Target, a BEN domain-containing protein from Champsocephalus: MCNGQTITSLEASVSHLAAGEKDLLEVVKILALKVFSTDELRTHSLTGKKTCKVTPGDPRPALDQARFQQLEQQVRKKCGVSHSTFMGKVQNLQKAMRKKSASE

Starting nanobody, numbered sequentially along its chain: QVQLQESGGGLVQAGGSLRLSCAASGSISSSYAMGWYRQAPGKQRELVAVINGDVTDYADSVKGRFTISRDNAKNTVYLQMDSLRPEDTAVYYCNAQLPSSISVEYWGQGTQVTVSS

Backbone model:
Amino acid sequence: MCNGQTITSLEASVSHLAAGEKDLLEVVKILALKVFSTDELRTHSLTGKKTCKVTPGDPRPALDQARFQQLEQQVRKKCGVSHSTFMGKVQNLQKAMRKKSASE
Amino acid sequence: QVQLQESGGGLVQAGGSLRLSCAASGSISSSYAMGWYRQAPGKQRELVAVINGDVTDYADSVKGRFTISRDNAKNTVYLQMDSLRPEDTAVYYCNAQLPSSISVEYWGQGTQVTVSS
């Protein structure tokens, strides 16, 4: 039997926000703060630089992909947006957090 | 392995203030995302405030009235609630979530806050 009795903190964190795209950026911000540390959000890439032709060097670490998938799952469940729309908002969040850290 | 204990709830008149505390037992580090949630009878549990590292966020309904803070030396998270309104009446829960494993989270037992008009 599927157990839907207990609301997770992820669901509870956005229950006060609108479904759909109206509050999308705030949903992304709150849930990312529940899933990742602020250091991870500021220093990691979304997917990493894994390709068939891996360039030698210092690839930036990617966010943990299992947690990232859970973040996407919750955002898209709440807001009903595409993968590409979700990715764009997370990139915008990362830019905003890096800008804030630099000004401190 | 981690237990959270809320305190500081009670009955207060509208316009009043309360300070909630959430003491954590066990090894809680500053890397945990901590938060306060509330649930009124017949309603869904909802976010009040979250603190993760140097970043805080609040539900719009409490911005400017509530302040979340954290004392890592005491392993305690606080919620200062000012200008209380009857609609703030709820059971308030503390939550700790480990970002490295989001299935690792802990809830406190809750503390009742009742705001009379």

All structures and effects reported here come from computational prediction, not measurement.

## Design 1: I102G

The binder's Ile102, in CDR3, packs against target Val35, Arg67 and Gln70. What I102G produces is far weaker predicted binding, with no reliable pose. Glycine probably leaves that patch uncovered, so the starting sequence remains the working design.

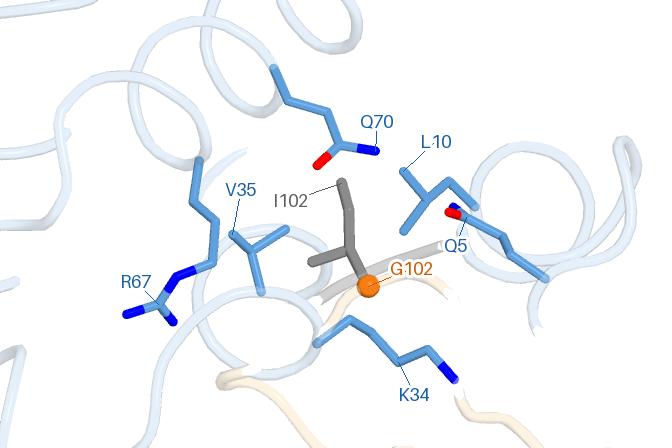
I102G near Val35, Arg67 and Gln70, with the old side chain gray, the new residue orange and target residues blue. Here and below, any dashes link polar atoms that lie close in one sampled model; the description keeps to bonds found in a majority of the models.

## Design 2: D57E+N95G

Asp57 in CDR2 rests on target Lys29, close to the like-charged Glu26, while Asn95 in CDR3 hydrogen-bonds to target Lys34. The predicted effect of D57E+N95G on binding is a large reduction. No dependable complex emerges. Glycine cannot keep the side-chain bond and glutamate keeps the negative charge, but their shares are unresolved.

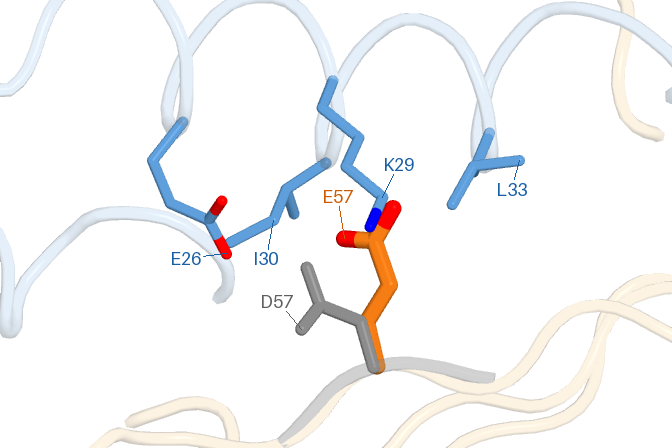
D57E overlaid on the earlier pose, near target Glu26 and Lys29.

## Design 3: P99Y+I102S

In CDR3, Pro99 lies against target Phe36 and its backbone bonds to Arg67; Ile102 covers target Val35. With P99Y+I102S, the binder may well bind much less avidly, the prediction giving no settled pose. Losing proline's rigidity, isoleucine's nonpolar bulk or both could explain it.

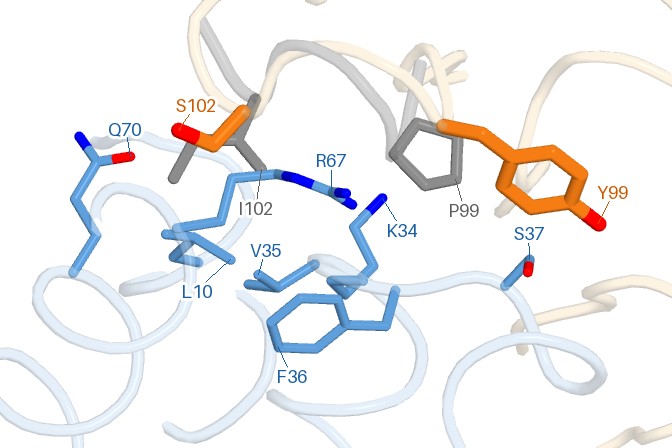
P99Y+I102S overlaid on the earlier pose, near target Val35, Phe36 and Arg67.

## Design 4: P99D+S100Y

Pro99 changes again, along with Ser100, which only grazes target Arg67. Under P99D+S100Y, predicted binding is far worse and the pose uncertain. Aspartate may be a poor partner for the target's Phe36 ring, though the tyrosine could also interfere.

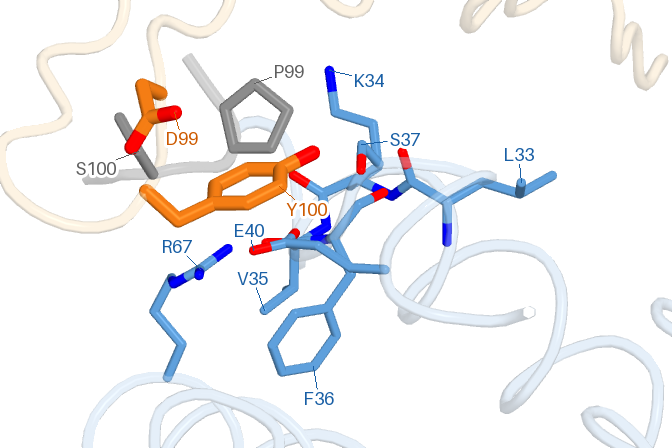
P99D+S100Y overlaid on the earlier pose, near target Phe36 and Arg67.

## Design 5: Q97D

Gln97 in CDR3 packs against target Lys34. According to the structural model, Q97D increases binding, and this becomes the working design. Asp97 forms a salt bridge with Lys34 and a hydrogen bond to target Ser9. The shorter side chain seems to place an acceptor well for the lysine's amino group.

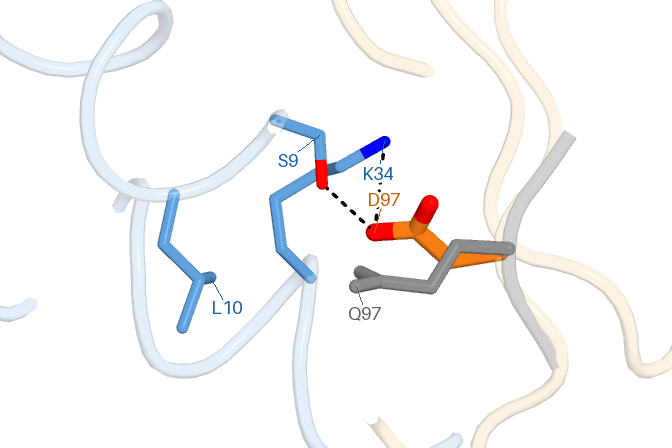
Q97D beside target Ser9 and Lys34.

## Design 6: I102G+S103L

Ile102 now touches target Leu10, Val35 and Gln70, while its CDR3 neighbor Ser103 has no lasting contact. What I102G+S103L produces is tighter predicted binding, and both mutations are kept.

Leu103 packs against target Leu10, Val35 and Arg67, and its backbone bonds to Gln70, which Gly102 merely brushes. The binder's Tyr32 also gains contacts with target Phe36 and Glu40. Leucine apparently takes over the nonpolar role left vacant in design 1, although position 97 also differs between these designs.

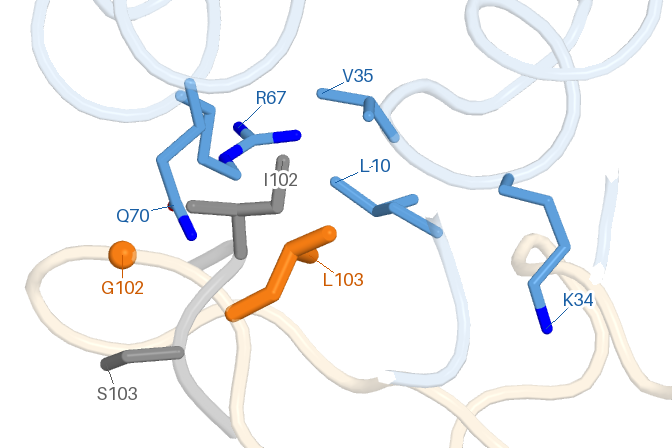
I102G+S103L near target Leu10, Val35, Arg67 and Gln70, with the old binder overlaid on the new pose.

## Design 7: Y32L+N52T

Tyr32 in CDR1 lies on target Phe36, Ser37 and Glu40, hydrogen-bonding to the last. Asn52 in CDR2 bonds to the target backbone at Leu33 and Phe36. The computed effect of Y32L+N52T on binding is a steep reduction, with no trustworthy pose. Leucine lacks tyrosine's hydroxyl and threonine lacks asparagine's amide, so either loss may matter.

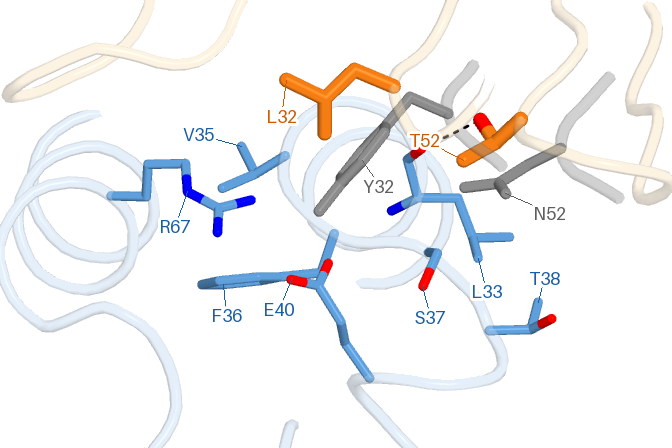
Y32L+N52T near target Leu33, Phe36 and Glu40.

## Design 8: S101T

Ser101 in CDR3 just reaches target Ala66. With S101T, the binder is expected to bind about as before, so the working design stands. Thr101 has no persistent contact. The binder's Tyr32 loses its Phe36 and Glu40 contacts while Asp97 gains packing on target Lys34, suggesting those tyrosine contacts are dispensable.

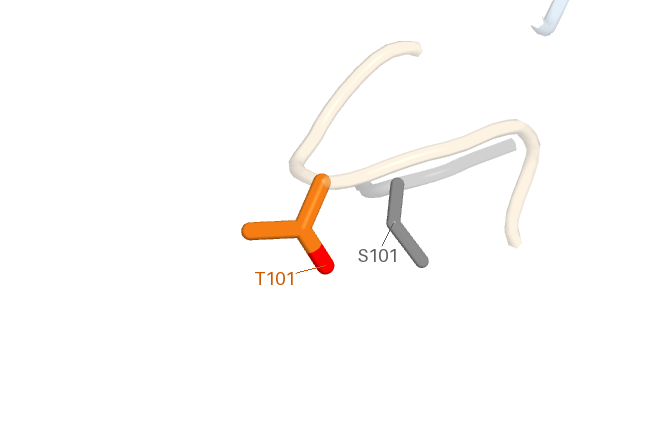
S101T, with no target residue close enough to draw.

## Design 9: A33V+D97N

Ala33 in CDR1 packs on target Lys34, and Asp97 pairs with that lysine and target Ser9. Under A33V+D97N, modelled binding is better, and the pair enters the working design.

Asn97 hydrogen-bonds to both the side chain and backbone of Lys34, while Val33 only skims target Leu33 and Lys34. The binder gains an Asp54 salt bridge to target Arg42 and Glu46 packing on target His16, but loses Tyr32 contacts. An amide can donate as well as accept hydrogen bonds, which may offset the lost charge, though neither mutation is isolated.

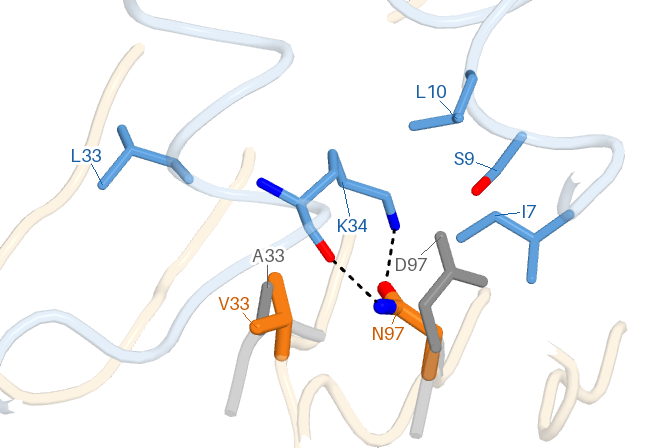
A33V+D97N near target Ser9, Leu33 and Lys34.

## Design 10: L98P+S101T

Neither Leu98 nor Ser101 in CDR3 holds a steady target contact. According to the structural model, L98P+S101T decreases binding. Pro98 stays clear of the target and Thr101 grazes target Asp64. The loop gains backbone bonds to target Asp64 and Arg67, but packing on His16, Ile30 and Leu33 is lost elsewhere. Since S101T was neutral earlier, proline's backbone constraint is the likelier cause.

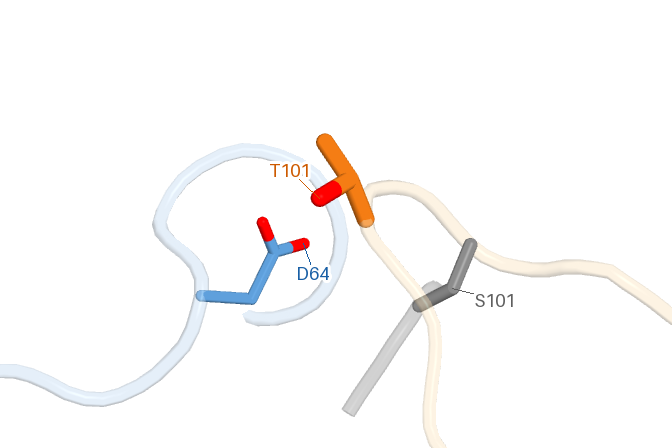
S101T near target Asp64, with the old binder overlaid on the new pose.

## Design 11: N52Q+E105K

Asn52 grips the target backbone at Leu33 and Phe36, and Glu105 in CDR3 bonds to the backbone and side chains of target Thr8 and Ser9. What N52Q+E105K produces is much weaker predicted binding, without a credible pose. Lysine cannot accept hydrogen bonds as glutamate does, and glutamine may be too long.

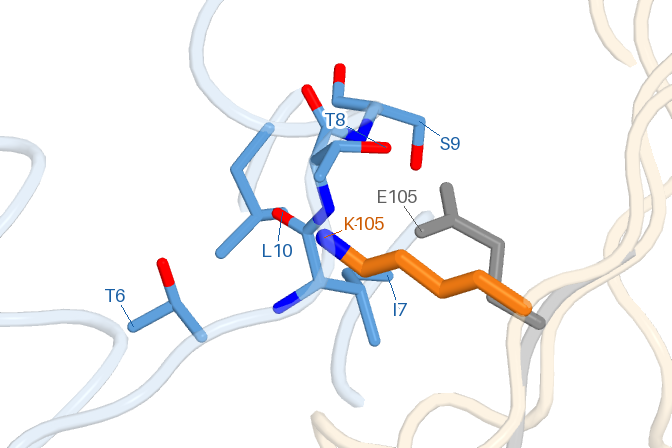
E105K overlaid on the earlier pose, near target Ile7, Thr8 and Ser9.

## Design 12: G53L+G102H

Gly53 in CDR2 lightly touches target Thr38, as Gly102 does target Ile7, Arg67 and Gln70. The predicted effect of G53L+G102H on binding is a reduction. Leu53 still only brushes Thr38, and His102 makes no stable contact. The contacts explain little; the loops may miss glycine's flexibility.

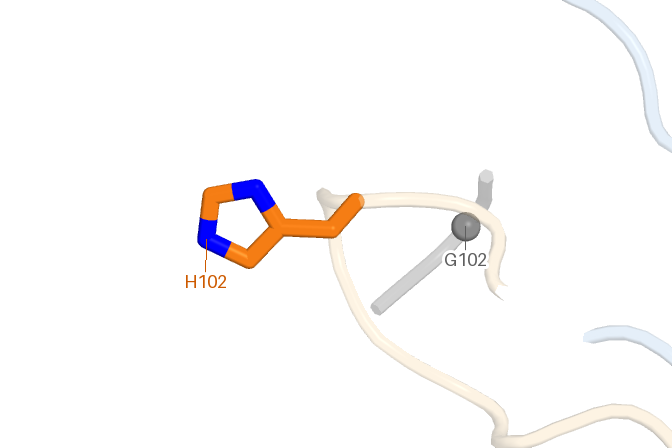
G102H with the old binder overlaid on the new pose and no target residue close enough to draw.

## Design 13: V33A+N52Q

Val33 sits lightly against target Leu33 and Lys34, near the backbone that Asn52 binds. With V33A+N52Q, the binder may well bind far less avidly, by the prediction. Ala33 grazes Leu33, and Gln52 keeps both backbone bonds, adding one to target Thr38. However, framework Tyr37, Leu47 and Trp107 lose contacts with target Ala12 and Thr8. The longer amide may shift the binder, though the alanine could contribute.

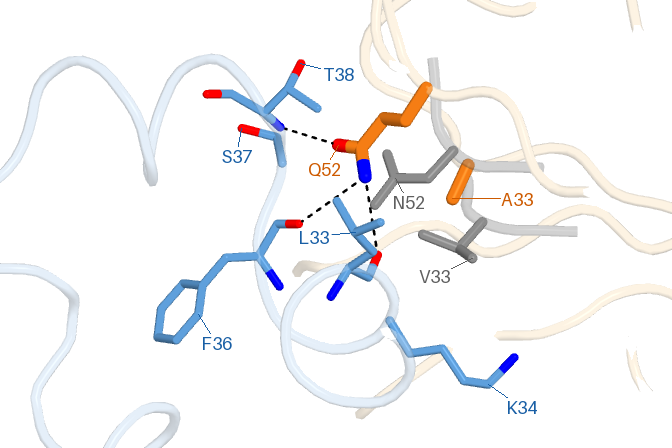
V33A+N52Q near target Leu33, Phe36 and Thr38.

## Design 14: D57L

Asp57 leans on target Lys29, near the negative Glu26. Under D57L, predicted binding is essentially unaffected, and aspartate stays. Leu57 removes the like-charge pairing and packs on target Lys29, Ile30 and Leu33. Binder Val50 gains a contact while Glu46, Val55 and Glu105 each lose one, so the changes may cancel.

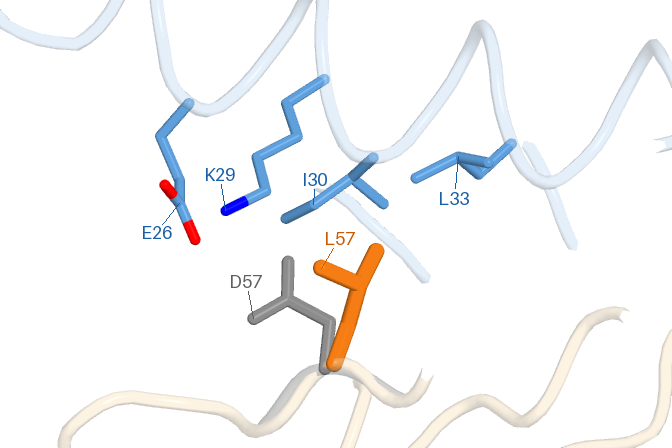
D57L near target Glu26, Lys29, Ile30 and Leu33.

## Design 15: N52Y+S100W

Asn52 packs between target Leu33 and Thr38 while bonding to the backbone, and Ser100 skims target Arg67. According to the structural model, N52Y+S100W sharply decreases binding, leaving no convincing pose. Tyrosine probably cannot reproduce the amide's bonds, and either ring may crowd the interface.

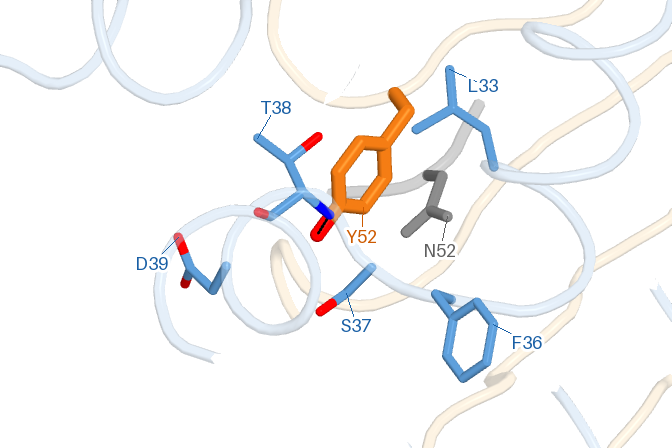
N52Y near target Leu33, Phe36 and Thr38.

## Design 16: N95V+S100K

Asn95 hydrogen-bonds to target Lys34, and Ser100 lies at the edge of target Arg67. What N95V+S100K produces is far weaker computed binding and an unresolved pose. Valine would deprive Lys34 of a polar partner, and the new lysine might repel Arg67.

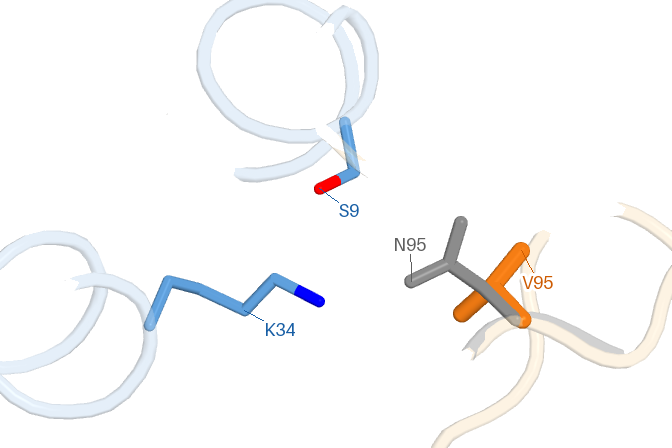
N95V overlaid on the earlier pose, near target Ser9 and Lys34.

## Design 17: D57N+P99G

Asp57 contacts target Lys29, while Pro99 packs on target Val35 and Phe36 and bonds through its backbone to Arg67. The modelled effect of D57N+P99G on binding is a large reduction. Asn57 only grazes target Ile30, Gly99 only grazes Arg67, and the binder's Asn52 loses its packing. Position 57 tolerated leucine, so the missing proline ring is the stronger suspect.

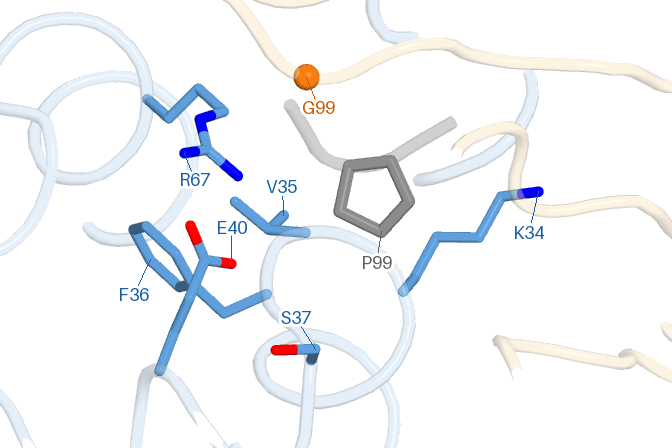
P99G near target Val35, Phe36 and Arg67.

## Final design

The best is design 9, which differs from the start by A33V+Q97N+I102G+S103L and has a confident pose with far better predicted binding.

Final sequence: QVQLQESGGGLVQAGGSLRLSCAASGSISSSYVMGWYRQAPGKQRELVAVINGDVTDYADSVKGRFTISRDNAKNTVYLQMDSLRPEDTAVYYCNANLPSSGLVEYWGQGTQVTVSS

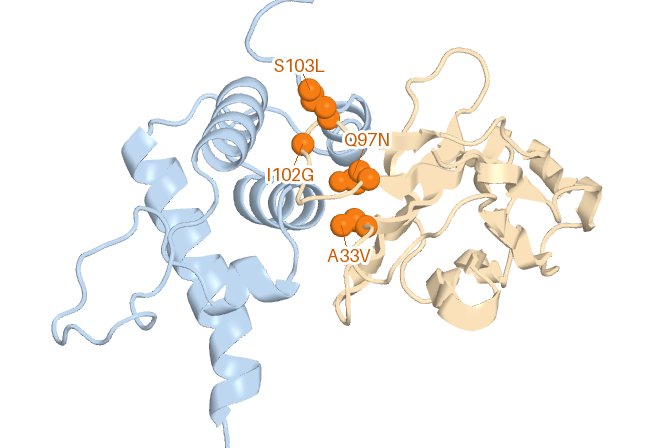
The final complex, with the target pale blue, the binder pale orange and side chains changed from the start as orange spheres.

## What the target wants

The predictions favor polar partners around target Lys34: binder Tyr37, Asn95 and a short hydrogen-bond acceptor at 97, where charge is optional. They favor Asn52 against the target backbone at Leu33 and Phe36, Pro99 on Val35 and Phe36, and Glu105 at Thr8 and Ser9. A nonpolar side chain at 102 or 103 also seems useful, although Leu103 ends up packing on target Gln5 rather than Val35.

Binder Arg45, Leu47 and Trp107, along the target stretch from Thr8 to Ser15, and Asp54, opposite Arg42, supply further contacts but are never mutated. Thr101 and Leu57 are tolerated without predicted gain.

The predictions argue against replacing Asn52, Asn95, Pro99 or Glu105, adding proline at 98, or putting bulk at 53 and 100, though all of that evidence comes from paired mutations. They also disfavor stripping the side chain from 102 without a nonpolar neighbor to take its place.